Researcher: The target is a NUDIX hydrolase from Pseudomonadota, and the binder is a small helical protein.
Target sequence: MADDEIVAIVDEENRLVDALTRLEMRSRRLIHRATYVLVFNSADELFVQKRTTIKDMYPGYYDLAAGGVVLNDESYQLSAEREAAEELGIRQTPIEHCFDFFYEDDLNRIWGAVFKCVYDGEFVLQPEEVESGRFMSVDAVRNGEVSPVTPDSEVALEHFLSL
Starting binder sequence: MTKKELIKKFAEKLVEKFNEAEGEDFTLDSFVKYEAENGGYLLQAIGLLSNFPLKDVKEQIDNFLPDADEKTKETIYELAEIQIEIKKELAKQ

This is the structural model for those sequences.
């Protein structure tokens, strides 16, 4: 289980200040780093995932990005690559950094990094993390054809589209 | 039973328990949509609580939700127990 992983803790300026368990980070609502990998196919459709009900955050929601919490001593880039491989089976494929953003809601404070990945290969979905997934046009997503969507991945996508 | 099938089975147990406690008739999908429209506090709470050992869950409920009434705390405990159980079952694989 991931609840005893040691994760990077940052301040409001995204400077490393501590290394604590995932559980401590969650229970104290500390600022952590996370990755958001927007996965497109060559037809510019977005890979939309459904989170399993056993996820600790947003169980059962649709997610517009792959990724997760950045571990202690892990770069954003390495984290994005690790998570894409673990959750979706994406390997040896460029994952390009786009921008960083801060996200906050009642339970989370996140210094996020958004990445883009173009992938036409086969997926291997991690059953503990991803219930299902399919490519959708960005317009279908923005028109609400899946609901509910994780609010942080919505922010990530909207910022990406404004570039 | 595959991991995917096991997770689905326990998700259905979760919704059945909520429906019994609250007198509702949700499916899994309609439950998640309902929660999202109403702030999602229950789903978020049981997700967070499922990271603790069961013996610590009542204390954590009191810490995170001190103003919730006793019926609500009992429901959250039972739902968290289901989530902890599925995580234990998956770890055996």
């Amino acid at each position: 289980m991931a609840d005893d992983e040691i994760v990077a803790i940052v301040d409001e300026e995204n400077r490393l200040v501590d290394a604590l368990t995932r559980l401590e980070m969650r229970s104290r609502r500390l600022i952590h780093r996370a990755t958001y990998v927007l996965v497109f196919n060559s037809a510019d459709e977005l890979f939309v995932q459904k989170r399993t009900t056993i996820k600790d955050m947003y169980p059962g929601y649709y997610d517009l990005a792959a990724g997760g919490v950045v571990l202690n001593d892990e770069s954003y880039q390495l984290s994005a690559e690790r998570e894409a491989a673990e959750e979706l089976g994406i390997r040896q494929t460029p994952i390009e950094h786009c921008f960083d953003f801060f996200y906050e809601d009642d339970l989370n404070r996140i210094w996020g990094a958004v990445f883009k990945c173009v992938y036409d290969g086969e997926f291997v979905l991690q059953p503990e993390e991803v219930e299902s997934g399919r490519f959708m046009s960005v317009d279908a997503v923005r028109n609400g054809e899946v609901s509910p969507v994780t609010p942080d991945s919505e922010v990530a996508l909207e910022h990406f589209l404004s570039l | 039973m595959t991991k995917k099938e096991l997770i689905k089975k326990f998700a259905e147990k979760l919704v059945e328990k909520f429906n019994e406690a609250e007198g509702e008739d949700f499916t899994l999908d309609s439950f998640v949509k309902y929660e999202a429209e109403n702030g999602g506090y229950l789903l978020q709470a049981i997700g967070l609580l499922s990271n603790f050992p069961l013996k610590d869950v009542k204390e954590q409920i009191d810490n995170f939700l001190p103003d919730a009434d006793e019926k609500t705390k009992e429901t959250i405990y039972e739902l968290a127990e289901i989530q902890i159980e599925i995580k234990k079952e998956l770890a055996k694989q």
Structures and outcomes alike are computed here, and none has been measured.

Researcher: The first trial combines K3I in helix 1 with Q44I in helix 3. How does it fare against the starting design?

Modeller: Predicted binding is much weaker, so the starting design stays the incumbent. There, the binder's Lys3 packs against the target's Pro127 and Glu128 and forms a salt bridge with Glu128, while Gln44 packs on Tyr58 and Leu107 and hydrogen-bonds to the backbone of Tyr58. With both replacements, the model no longer settles on a binding pose. A likely reason is that isoleucine's side chain can form neither a salt bridge nor a hydrogen bond.

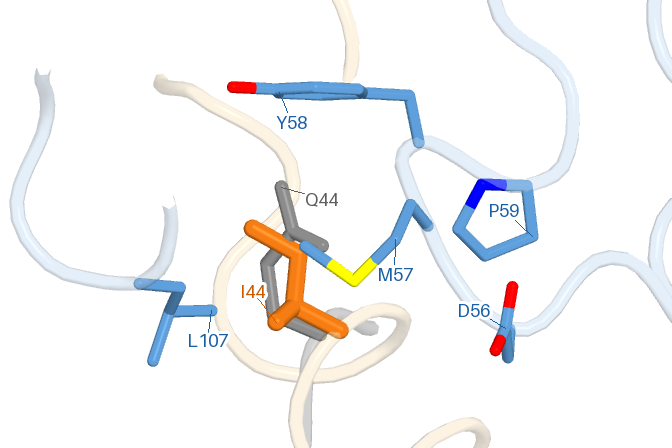
Q44I laid onto the earlier design's pose, near the target's Tyr58 and Leu107, with the old side chain gray, the new one orange and the target's residues blue. The close-ups each come from a single predicted structure, whose polar contacts are dashed; the text follows the consensus of the predictions, so the two can differ.

Researcher: Next come V32M in helix 2 and L43S in helix 3. What happens to the incumbent with those?

Modeller: It falls far behind in the prediction, and neither replacement is kept. Val32 sits against the target's Gly60, Tyr61 and Pro148; Met32 only grazes Pro59 and Gly60. Leu43 packs on Pro59, which Ser43 hardly reaches, perhaps because serine is smaller and more polar. Nearby, the binder's Leu28 loses Thr53, Asp29 its salt bridge with Lys50, and Lys33 its packing on Ser147. The two changes can't be separated.

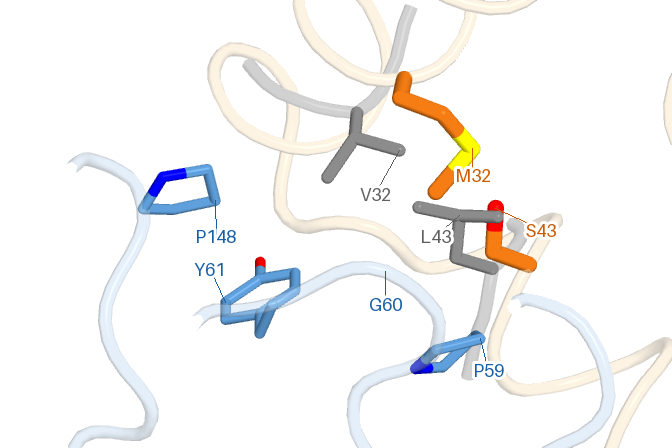
V32M and L43S beside the target's Pro59, Gly60, Tyr61 and Pro148.

Researcher: Position 32 is also changed in the next trial: V32F, with F52L in the loop after helix 3 and F64L in helix 4. Does that help?

Modeller: No, this version is expected to be a weaker binder, though the drop is less severe. Phe32 touches the target's Thr53, Pro59 and Gly60 but gives up Tyr61 and Pro148, possibly because its ring is too bulky for valine's place. Leu52 still packs on Leu23, as Phe52 did, and position 64 has no steady target contact either way. The binder's Gln44 gains Met57, but Leu28 loses Thr53, Lys33 loses Ser147, and Asn51 loses a hydrogen bond to Asp56.

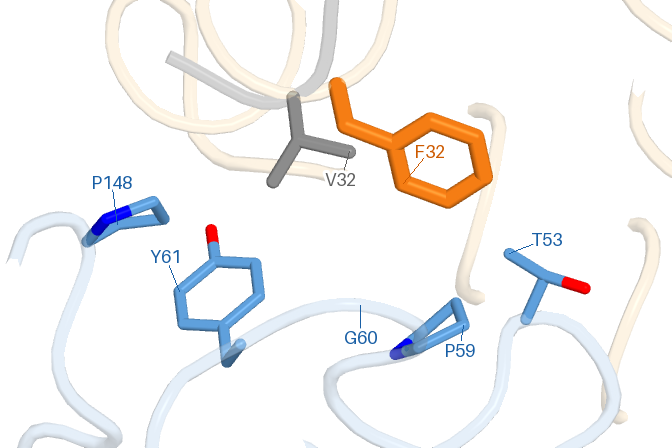
V32F beside the target's Thr53, Pro59, Gly60, Tyr61 and Pro148.

Researcher: Now two replacements in helix 3, Q44N and I46V. Where does this trial land?

Modeller: Ahead of the incumbent in the prediction, so Asn44 and Val46 are carried forward. Asn44 keeps everything Gln44 had: packing on the target's Tyr58 and Leu107, and the hydrogen bond to Tyr58's backbone. Position 46 has no steady target contact before or after. The listed contacts therefore don't explain the gain; they show only that a shorter amide can still do the job at 44.

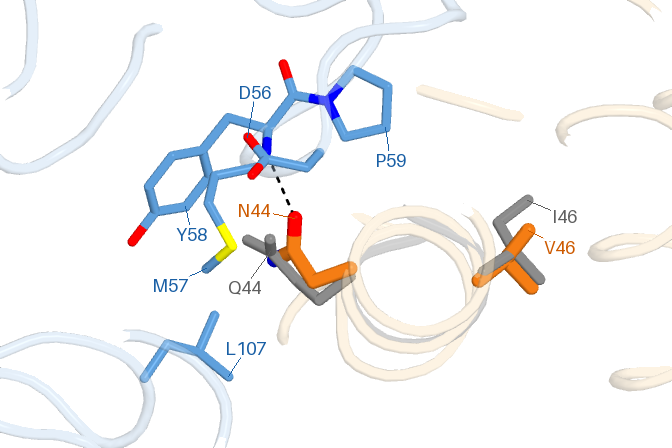
Q44N and I46V, with the target's Tyr58, Pro59 and Leu107 among the residues drawn.

Researcher: Starting from that new incumbent, what do K4Y in helix 1 and L43S and N44Y in helix 3 do together?

Modeller: Predicted binding is much weaker, and the incumbent stands. Lys4 merely brushes the target's Pro127 and Glu131, but Leu43 packs on Pro59 and Asn44 holds Tyr58 and Leu107. The model finds no dependable pose for the triple variant. Tyrosine is much bulkier than asparagine and may not fit at 44, though the trial can't single out that change.

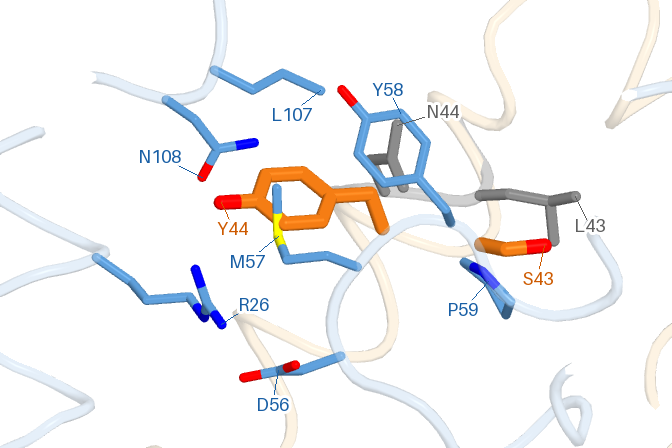
L43S and N44Y laid onto the earlier design's pose, near the target's Tyr58, Pro59 and Leu107.

Researcher: What about A36P in helix 2 with G40A in the loop that follows?

Modeller: This pair is expected to be a far weaker binder, so neither goes forward. Ala36 packs on the target's Tyr61 and Pro148, while Gly40 has only slight contact with Tyr61. Once both change, the predicted placement is lost. Proline tends to break helices, which may disturb helix 2.

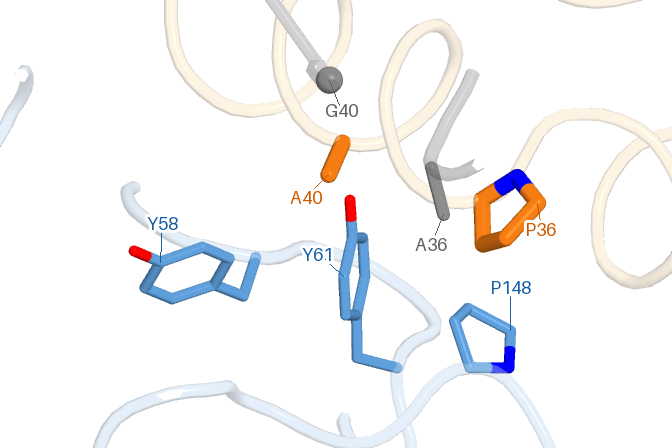
A36P and G40A laid onto the earlier design's pose, near the target's Tyr58, Tyr61 and Pro148.

Researcher: Then A36E in helix 2, Y41P in helix 3 and Q83N in helix 5?

Modeller: Far behind again in the prediction, with no change to the incumbent. Ala36 lies on the target's Tyr61 and Pro148, and Gln83 hydrogen-bonds to the backbone of Thr53; Tyr41 has no steady target contact. The variant has no reliable pose. Glutamate puts bulk and charge where a small nonpolar side chain sat, a plausible problem, but the other two replacements may matter as much.

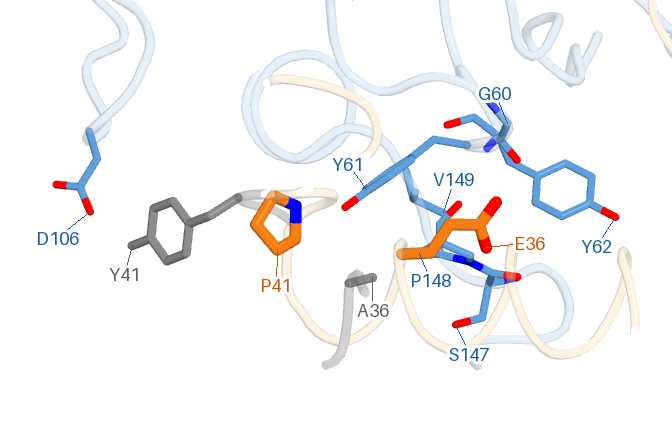
A36E and Y41P laid onto the earlier design's pose, near the target's Tyr61, Asp106 and Pro148.

Researcher: The next trial pairs Y41N with L43F, both in helix 3. Is a larger side chain at 43 useful?

Modeller: Not in this pairing: predicted binding is much weaker. Phe43 keeps the target's Pro59 and adds Thr53, and position 41 still makes no steady contact. Yet other helix 3 contacts vanish: Asn44 leaves Leu107, Leu48 leaves Arg26, and Asn51 loses its hydrogen bond to Asp56. The bulkier ring may shift the helix, so one added contact costs several others. The incumbent is unchanged.

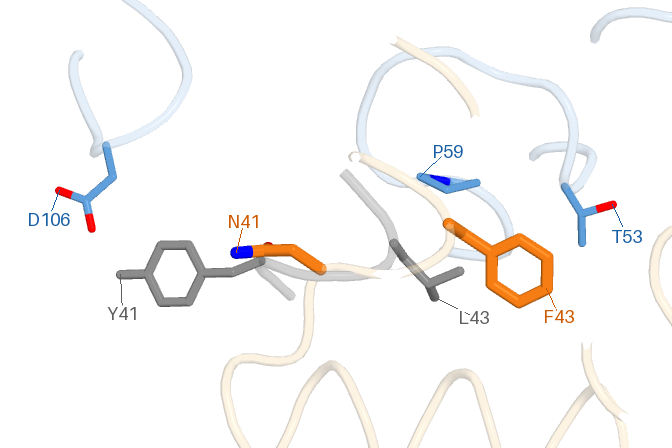
Y41N and L43F beside the target's Thr53, Pro59 and Asp106.

Researcher: A36P returns, now with L48V in helix 3. What is the result?

Modeller: A far weaker binder is expected, and both are dropped. In the incumbent, Ala36 packs on the target's Tyr61 and Pro148, and Leu48 on Arg26. The variant gives no trustworthy pose. A36P has now failed beside two different partners, which fits a helix-breaking effect without proving it; L48V can't be judged alone.

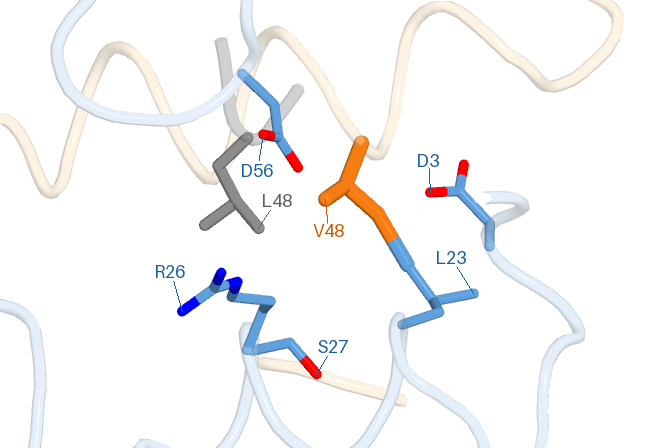
L48V near the target's Leu23, Arg26, Ser27 and Asp56.

Researcher: And K4I in helix 1 with L48P in helix 3?

Modeller: That comes out far behind in the prediction, leaving the incumbent in place. Lys4 has only light contact with the target's Pro127 and Glu131, whereas Leu48 packs on Arg26. Neither new residue can be placed with any certainty. Proline within helix 3 is a reasonable suspect, since it disfavors helical structure.

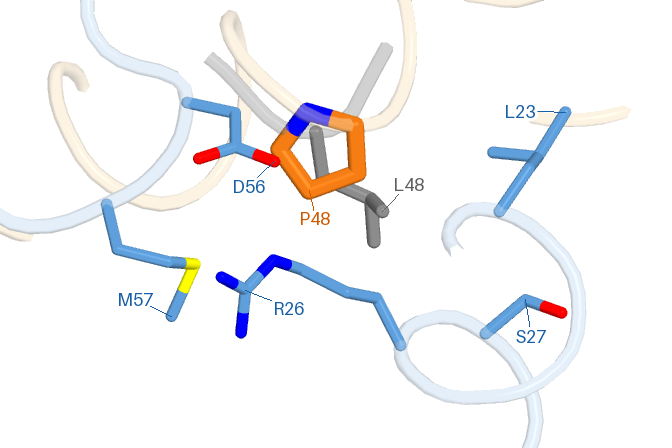
L48P laid onto the earlier design's pose, near the target's Arg26, Ser27 and Asp56.

Researcher: Positions 4 and 48 change again, in K4R and L48F, joined by V32I in helix 2. How does this trio compare?

Modeller: Predicted binding is stronger, and Arg4, Ile32 and Phe48 all join the incumbent. Arg4 packs on the target's Pro127 and hydrogen-bonds to the backbone of Leu125, Val130 and Glu131, where Lys4 made only light contact. Ile32 keeps valine's contacts with Gly60, Tyr61 and Pro148. Phe48 packs on Arg26 and also Ser27, and its backbone hydrogen-bonds with the backbone of Asp56. The added contacts at 4 and 48 probably contribute, but the trial doesn't divide the credit.

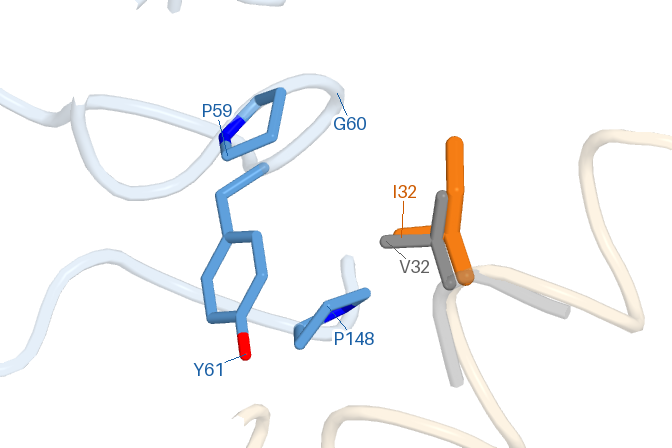
V32I beside the target's Pro59, Gly60, Tyr61 and Pro148.

Researcher: Against this incumbent, what do F48E in helix 3 and F52Q in the loop do?

Modeller: They leave a much weaker predicted binder, so both phenylalanines stay. Phe48 covers the target's Arg26 and Ser27, and Phe52 packs on Leu23. Glutamate might have been hoped to attract Arg26, but the model finds no convincing pose. Replacing two large nonpolar side chains with polar ones probably costs packing.

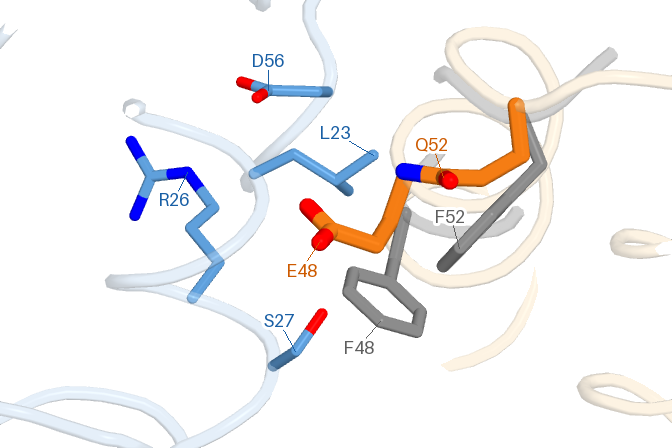
F48E and F52Q laid onto the earlier design's pose, near the target's Leu23, Arg26, Ser27 and Asp56.

Researcher: Next, A36S in helix 2, F52I in the loop and I86Y in helix 5. Are these gentler changes tolerated?

Modeller: No, the variant lands far behind in the prediction. Oddly, the contacts mostly survive: Ser36 still packs on the target's Tyr61 and Pro148, Ile52 on Leu23, and Tyr86 on Ile54. Phe48 even gains Leu23, while Asn51 loses its hydrogen bond to Asp56. That single loss hardly explains so large a drop, so the cause remains open and the incumbent stays.

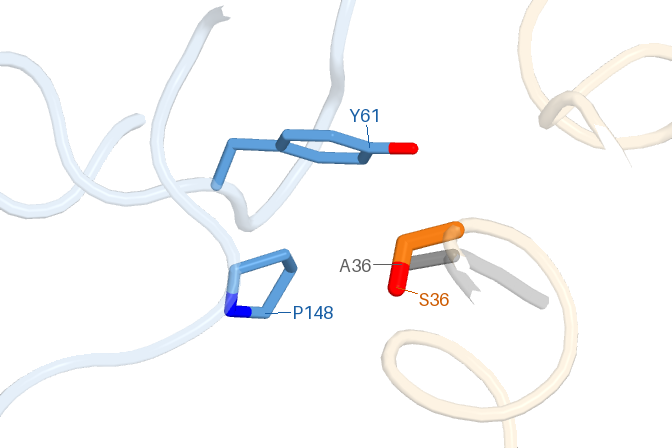
A36S beside the target's Tyr61 and Pro148.

Researcher: What follows from R4E in helix 1, D29I in helix 2 and F48L in helix 3?

Modeller: Much weaker predicted binding, with nothing carried forward. Arg4 holds the target's 125–131 stretch, Asp29 forms a salt bridge with Lys50, and Phe48 packs on Arg26 and Ser27. The variant has no dependable pose. Glu4 would bring negative charge near the target's Glu131, a likely source of repulsion, though any of the three could be responsible.

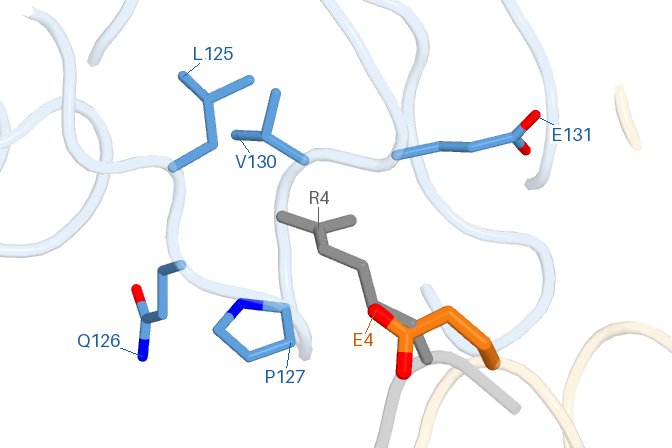
R4E laid onto the earlier design's pose, near the target's Leu125, Pro127, Val130 and Glu131.

Researcher: And K33Y in helix 2, L43M in helix 3 and F52A in the loop?

Modeller: This trio is expected to be a weaker binder, by a clear but not drastic margin. Tyr33 packs on the target's Ser147, which Lys33 only brushes, and Met43 keeps Pro59. Asn44 gains Met57 and Phe48 gains Leu23. Ala52, however, scarcely meets Leu23, perhaps because it is too small to replace the phenylalanine ring. The gains don't make up the difference, and the incumbent holds.

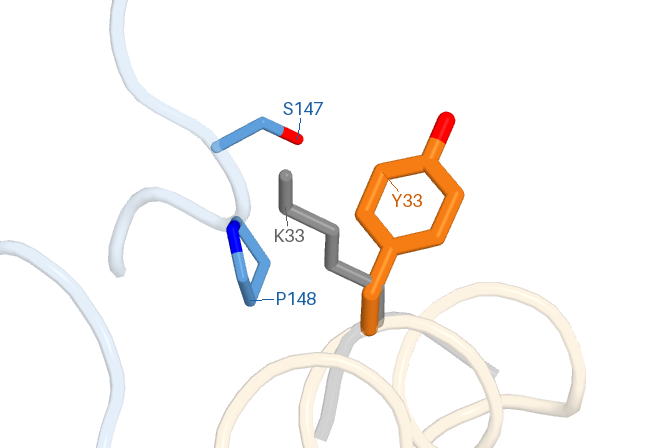
K33Y beside the target's Ser147 and Pro148.

Researcher: Which design is the overall best, then?

Modeller: The incumbent from the K4R, V32I and L48F trial, which also carries Q44N and I46V. It is predicted to bind more strongly than the starting design.
Final binder sequence: MTKRELIKKFAEKLVEKFNEAEGEDFTLDSFIKYEAENGGYLLNAVGFLSNFPLKDVKEQIDNFLPDADEKTKETIYELAEIQIEIKKELAKQ

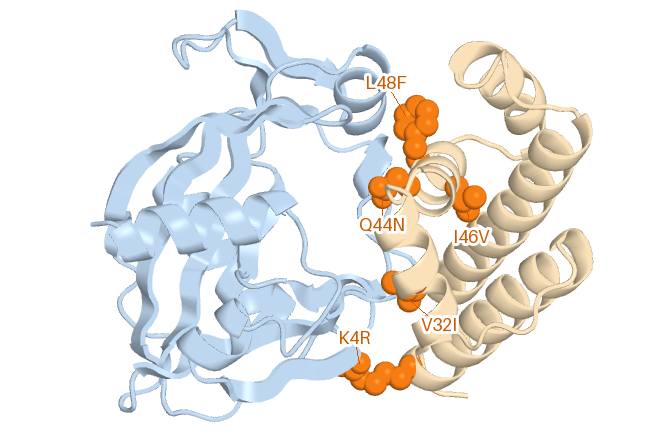
The whole final complex, with the target pale blue, the binder pale orange and the side chains that differ from the start shown as orange spheres.

Researcher: What does this target want from a binder?

Modeller: The predictions favor positive charge in helix 1: Lys3 to pair with the target's Glu128, and Arg4 to reach the backbone around Leu125 to Glu131. In helix 2, they favor a branched nonpolar residue at 32, valine or isoleucine, over methionine or phenylalanine, and a small alanine at 36. Asp29 is worth keeping for its salt bridge with Lys50.

In helix 3, they favor leucine at 43 against Pro59, a compact amide at 44 for Tyr58, and phenylalanine at 48 over Arg26 and Ser27. Phe52 suits Leu23, and Gln83 in helix 5 reaches the backbone of Thr53.

What to avoid is proline inside the helices, negative charge at 4, and polar or undersized replacements for the nonpolar contacts. Most of these changes were tried in combination, so the advice on any single position remains tentative. Trial 13 adds a caution: keeping the contacts doesn't guarantee keeping the predicted strength.